A binder that lies across helices, strands and loops has to solve two chemical problems at once: covering greasy side chains, and offering partners to the polar groups it shields from water. The site here belongs to a putative AAA+ superfamily ATPase from Bacteroidales, and the binder is a helical protein of 76 residues. Every structure and binding effect described is a prediction, and nothing has been measured.

The target sequence is: MKFVDRIDEAARLKDALAREKSSLVVMYGRRRLGKSTLIKRVLSDTDVYFLADRSEGQHQRILLAKVIAQVFSDFDKLTYPDWESIFRAVNYRTDKRFTLCLDEFPYLVEQSPELPSVLQKLVDEKLLKYNLVLCGSSQNMMYGLFLDSTAPLYGRADDSLILLHLYMGVLMK

The starting binder is: HLTNEEKIALLDEKFQEKNKKFKKKAEEMDEEEREEIKTKLMEHGFAFQRARRKNDYEEAKKYMDKMLELMNEVLQ

Each mutant is compared with the parent sequence, meaning the best design up to that point. Mutations are always in the binder, and the residues they are said to contact belong to the target.

What happens when Q16N, E35S and F46H are combined? Q16 hydrogen-bonds to target S149, E35 engages Y28 and R30, and F46 rests against V26, F146, L147, S160 and I162.

The combination is expected to hurt greatly, and no reliable bound structure emerges. A polar histidine may suit the largely hydrophobic pocket poorly, but the two shortened side chains could also be responsible.

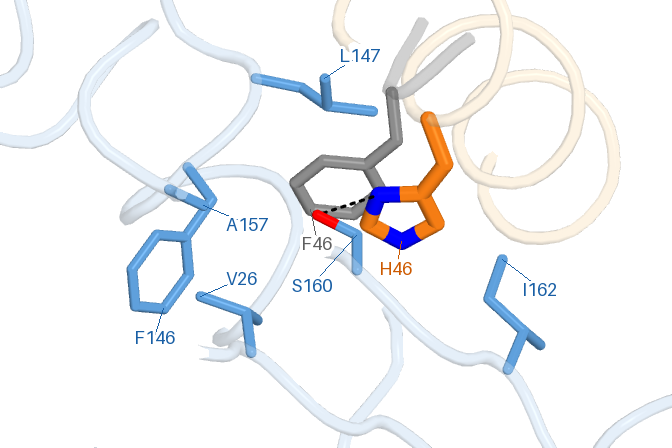
F46H is shown near target V26, F146, L147 and I162, with the old side chain gray, the new one orange and target residues blue. These views use one predicted model apiece and draw its polar contacts as dashes; the text follows the consensus of the predictions, so the two can differ.

How does Q16N fare alongside K23R and R50Y? Besides the bonds from Q16 to S149, this involves the salt bridge from K23 to target D148, and R50, which hydrogen-bonds to S160 near the like-charged R12.

Predicted binding suffers badly, leaving the binder's placement uncertain. Asparagine may fall short of S149, though its effect cannot be separated from the others.

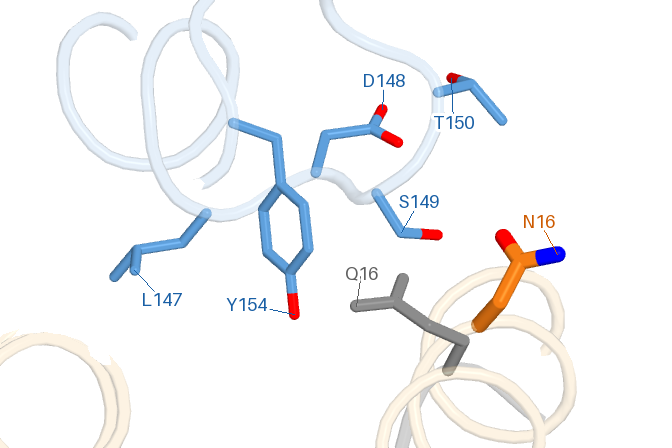
Q16N is shown with target D148, S149 and Y154.

What do E33V, Q49R and R52A do together? In helix 2, E33 has no lasting contact, Q49 hydrogen-bonds to target Y154 and lies against G155, and R52 only grazes Y154.

They are expected to hurt severely, and the complex cannot be modelled with confidence. Q49 has the most contact to lose, which makes its replacement a plausible but unproven cause.

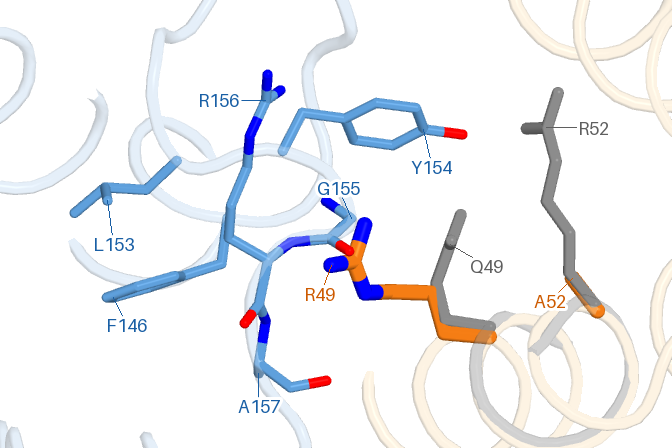
Q49R and R52A are overlaid on the parent's pose near target Y154, G155 and R156.

Does the picture change when R50Y comes with D12N and E43D? D12, in helix 1, hydrogen-bonds to target Y154, E43 brushes I162 and L164, and R50 bonds to S160.

Again a large loss is predicted, with no dependable binding arrangement. Removing the like-charge pairing with target R12 is not enough to help this mutant, and no single mutation can be blamed.

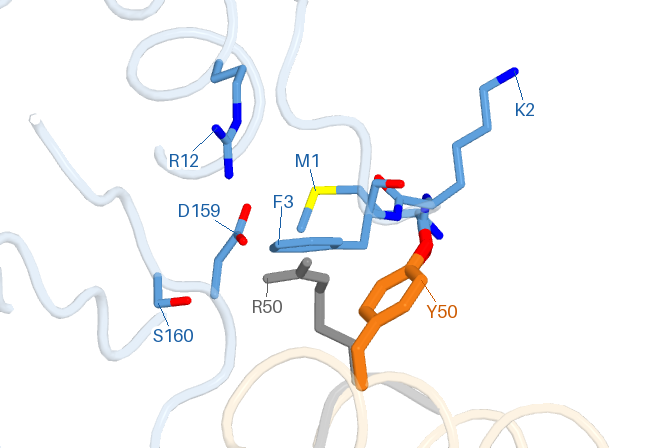
R50Y is shown with target R12, D159 and S160.

What about K23R, R34Y and R53F? K23 pairs with target D148, R34 skims Q139, and R53 hydrogen-bonds to the backbone of A157 and D158.

This set is expected to hurt heavily and yields no trustworthy complex. Phenylalanine cannot donate hydrogen bonds to that loop, which may contribute.

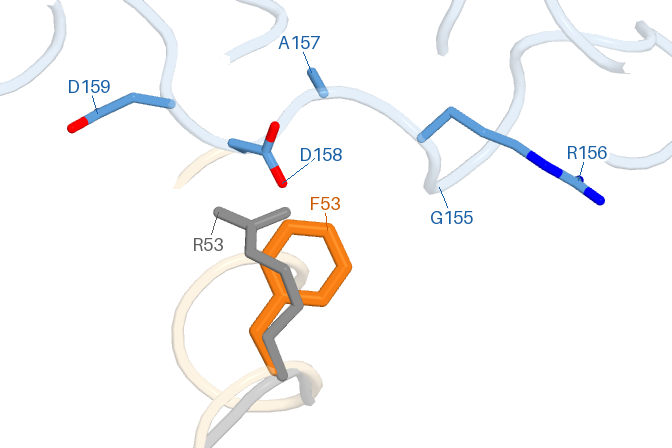
R53F is overlaid on the parent's pose beside target A157 and D158.

What follows from F46R alone, at the ring cradled by target V26, F146, L147, S160 and I162?

This one mutation is expected to hurt greatly, and the binder finds no convincing position. Burying a charge among hydrocarbon side chains is costly, so the pocket probably needs a nonpolar occupant, consistent with the earlier F46H mutant.

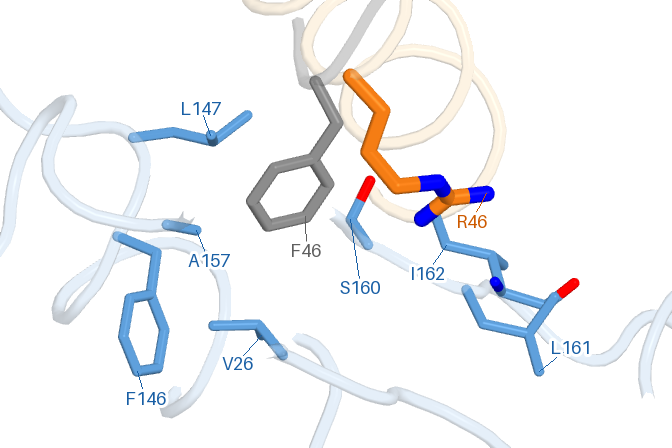
F46R is overlaid on the parent's pose among target V26, F146, L147 and I162.

How do L41V and R53K perform? L41 leans on target Y143, while R53 bonds to the backbone of A157 and D158.

The pair is expected to help greatly, and both mutations enter the parent sequence. V41 still touches Y143, and K53 forms a salt bridge with D158. Elsewhere, K23 gains contact with Y143 and M42 with I162, and Q49 trades its bond to Y154 for one to the F146 backbone. The new charge pair is an attractive explanation, but the smaller valine may also let the helices settle differently.

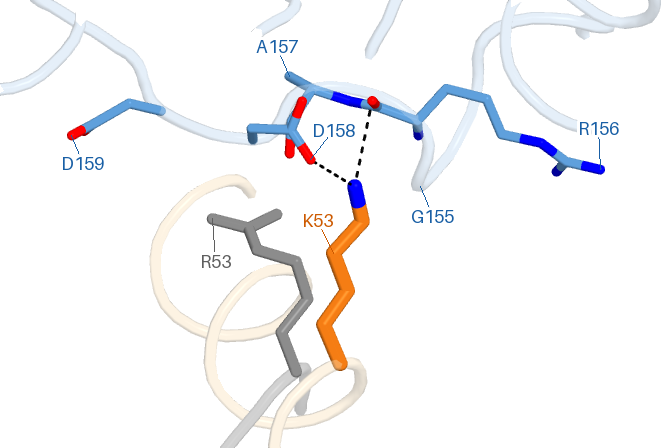
R53K is shown with target R156, A157 and D158.

What is the effect of Q16R, R34M and Q49E? In the new parent, Q16 rests on target S149, R34 grazes N140, and Q49 bonds to the F146 backbone.

Modelled binding falls sharply. R16 stays on S149, M34 skims Q139, and E49 bonds to the G155 backbone instead. E35 also loses contact with Q139, and K38 its packing against Y143. Glutamate lacks glutamine's hydrogen-bond donor, which may be part of the cost.

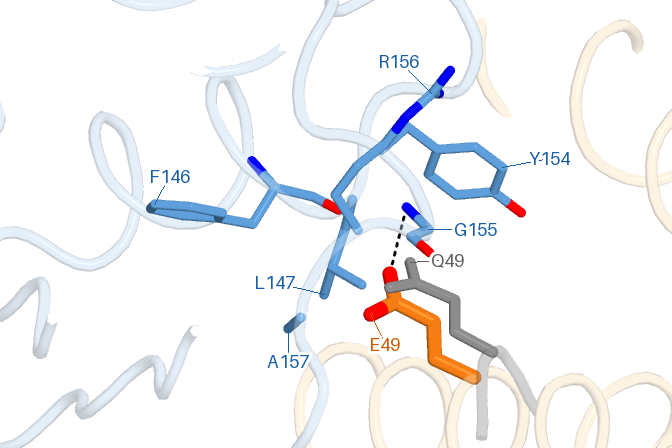
Q49E is shown with target F146, Y154 and G155.

Where do E35D and Q49R lead? E35 hydrogen-bonds to target Y28 and forms a salt bridge with R30, and Q49 contacts F146 and G155.

Together they are expected to hurt badly, with no credible bound structure. Aspartate may be too short for those partners, and arginine too long for the space beside G155. Neither is tested alone.

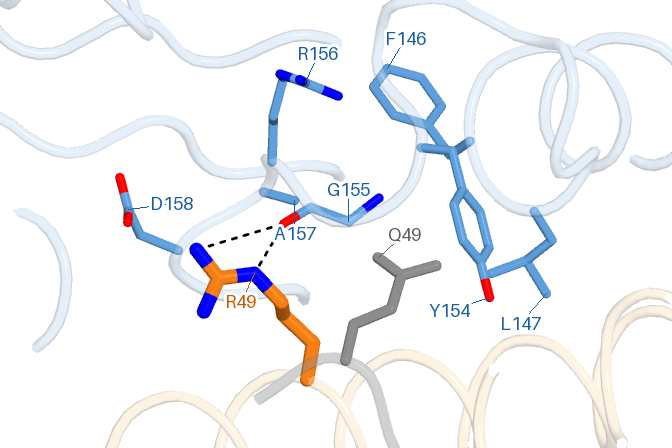
Q49R is shown with target F146, Y154 and G155.

What comes of F22L with E35I? F22 lightly touches target Y143, and E35 engages Y28, R30 and Q139.

This mutant is expected to hurt. L22 still grazes Y143, but I35 only brushes Y28 and R30, and K23 slips off Y143. The lost salt bridge and hydrogen bond are likely contributors, since isoleucine can make neither.

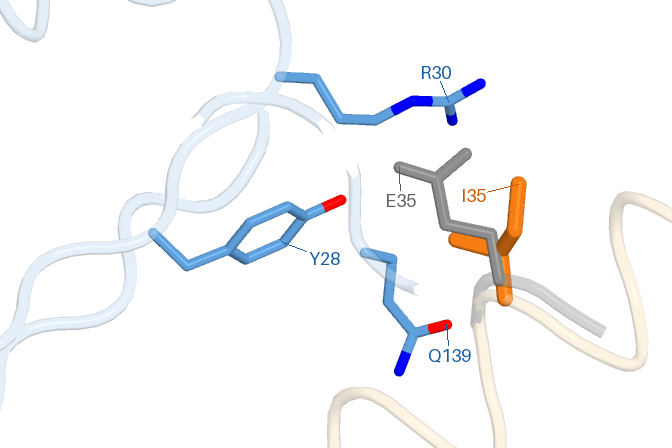
E35I is shown with target Y28, R30 and Q139.

How do K14E, K38L and Q49H compare with the parent? K14 has no regular partner, K38 lies on target Q139 and Y143 and hydrogen-bonds to N140, and Q49 contacts F146 and G155.

They are expected to help, and all three are carried forward. E14 stays clear of the target, L38 packs against Q139, N140 and Y143, and H49 both bonds to and packs against Y154. T39 gains contacts with Q139 and I162, while E35 loses its bond to Y28. Leucine may cover the target helix without the cost of burying a charge, and histidine offers a ring with polar atoms, but the credit cannot be divided.

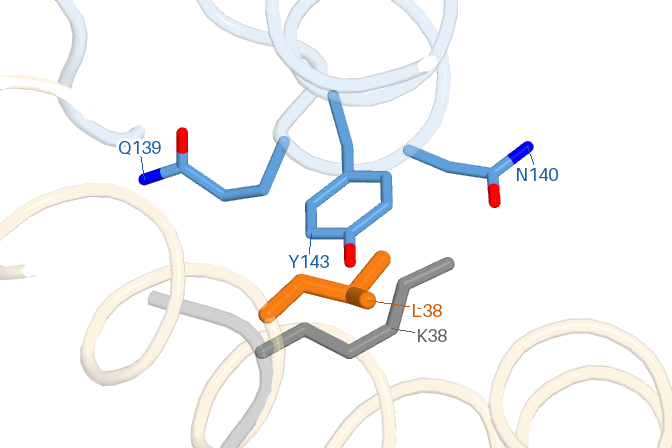
K38L is shown with target Q139, N140 and Y143.

What does K23Y do to a helix 1 position that lies on target Y143 and pairs with D148?

The swap is expected to hurt. Y23 packs against Y143 and G144 and bonds to the N140 backbone, but the salt bridge disappears, and F46 loses contact with Y28. The added ring apparently does not make up for the missing positive charge.

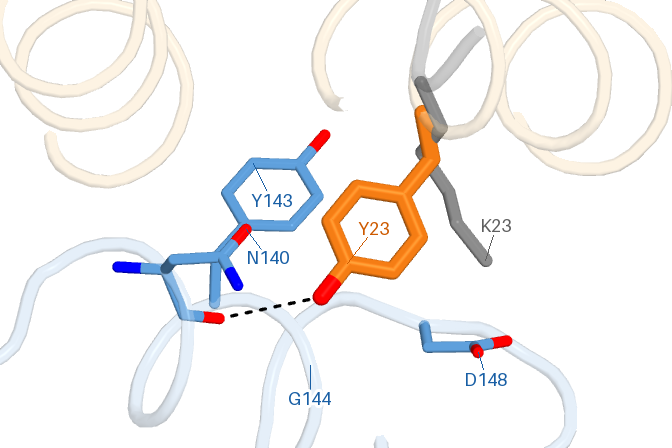
K23Y is shown with target N140, Y143, G144 and D148.

What if N19F is made? N19, in helix 1, packs against target Y143 and hydrogen-bonds to it and to the L147 backbone.

A steep drop in binding is predicted. F19 still touches Y143 but makes neither bond, and F15, F22 and L38 each lose a contact, despite gains around target R30. A bulky ring probably disturbs a spot suited to a small polar group.

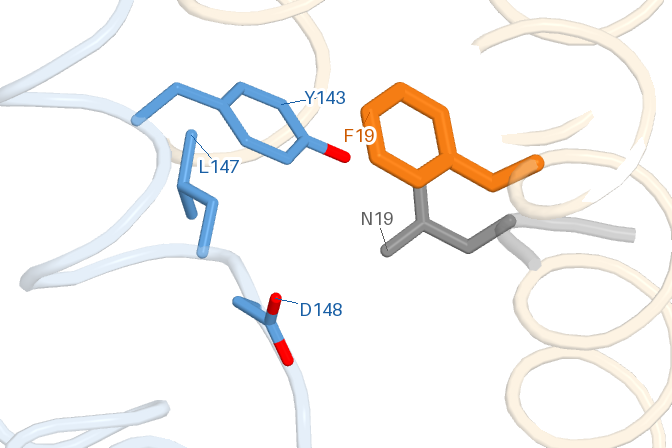
N19F is shown with target Y143, L147 and D148.

How does K53N turn out, given that K53 now bonds to the backbone of target R156 and A157 and pairs with D158?

It is expected to hurt. N53 merely grazes G155 and A157, and T39, E43 and F46 each lose a contact. Asparagine seems to lack both the reach and the charge for this loop, which supports a role for the lysine.

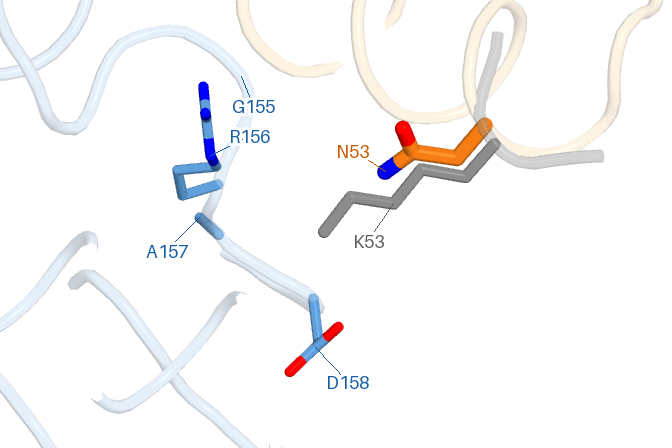
K53N is shown with target G155, R156, A157 and D158.

What results from E35D, L38M and H49Y? E35 pairs with target R30, L38 covers Q139, N140 and Y143, and H49 hydrogen-bonds to Y154.

The three are expected to hurt substantially. D35 loses the salt bridge, M38 no longer touches Q139, and Y49 lies against Y154 and G155 without the hydrogen bond. Each replacement resembles the original yet gives up an interaction, so the losses may add up.

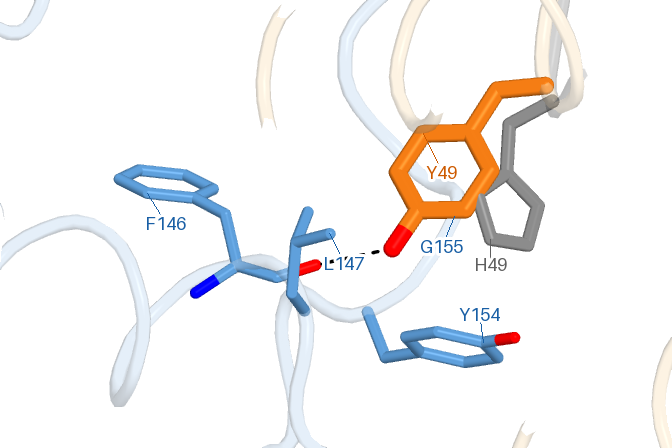
H49Y is shown with target F146, Y154 and G155.

What about N19D, which keeps the shape of the side chain bonded to target Y143 and the L147 backbone?

This change is expected to hurt. D19 hydrogen-bonds to Y143 and S149, but loses the L147 bond and puts negative charge near D148. Repulsion and the missing amide donor are likely reasons. Together with N19F, this suggests that the position needs to be polar but neutral.

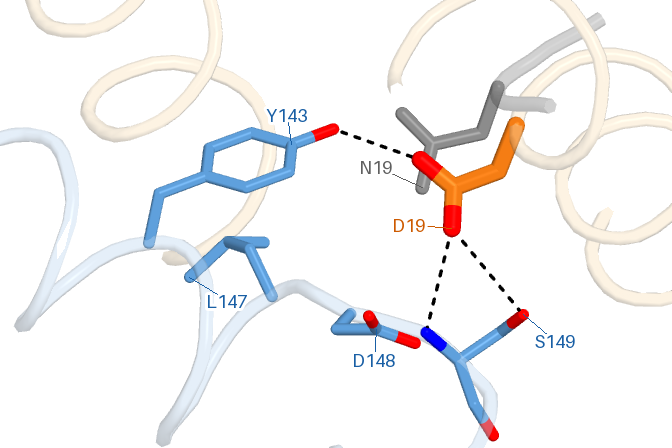
N19D is shown with target Y143, L147, D148 and S149.

What does K23R do by itself, where lysine lies on target Y143 and pairs with D148?

It is expected to help and joins the parent sequence. R23 keeps both interactions, packs against D148 and adds a hydrogen bond to N140, while N19 switches its L147 bond to D148. The broad guanidinium group probably serves several partners at once. The earlier mutants containing K23R may have suffered from their other mutations, although their parent also differed.

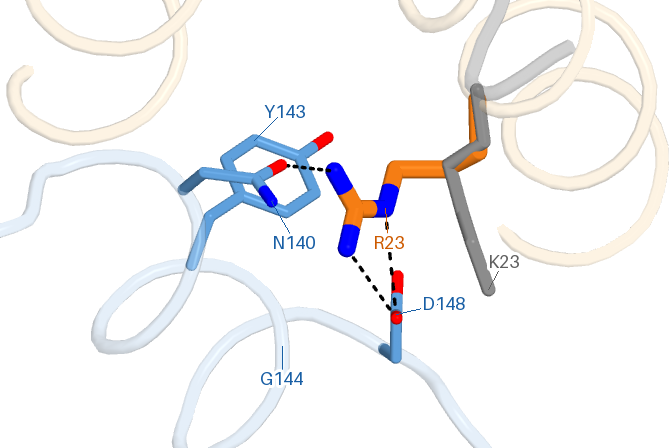
K23R is shown with target N140, Y143, G144 and D148.

The best design overall carries K14E, K23R, K38L, L41V, Q49H and R53K. It is predicted to bind far better than the start, with a confidently modelled interface.

Its sequence is: HLTNEEKIALLDEEFQEKNKKFRKKAEEMDEEEREEILTKVMEHGFAFHRARKKNDYEEAKKYMDKMLELMNEVLQ

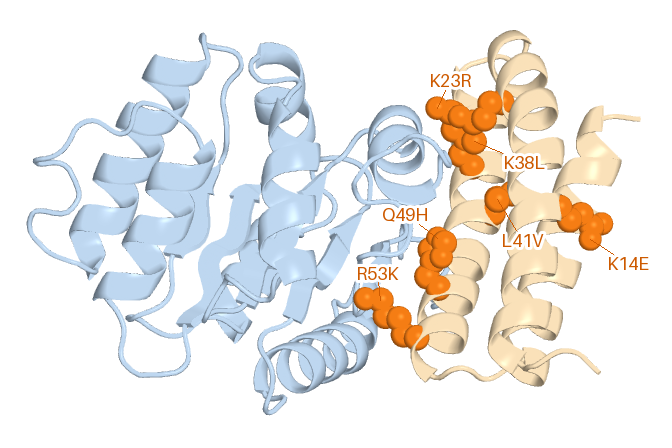
The final complex is shown with the target pale blue, the binder pale orange and the side chains that differ from the start as orange spheres.

The predictions favor a hydrophobic center with well-matched polar edges. Binder F46 fills the pocket around target V26, F146 and L147, with M42 beside it, while F22, L38 and V41 gather on target Y143. Long, positive side chains suit the target's two aspartates, with R23 at D148 and K53 at D158. A small neutral amide suits position 19. Binder D12, F15 and H49 surround target Y154, although the support for histidine, like that for L38 and V41, comes only from combined mutations.

The single mutations argue against a positive charge at 46, a bulky ring or an acid at 19, and loss of the positive charge at 23 or 53. More tentatively, the predictions favor keeping Q16, E35 and R50, since every mutant that replaces one of them fares worse, always in company with other changes.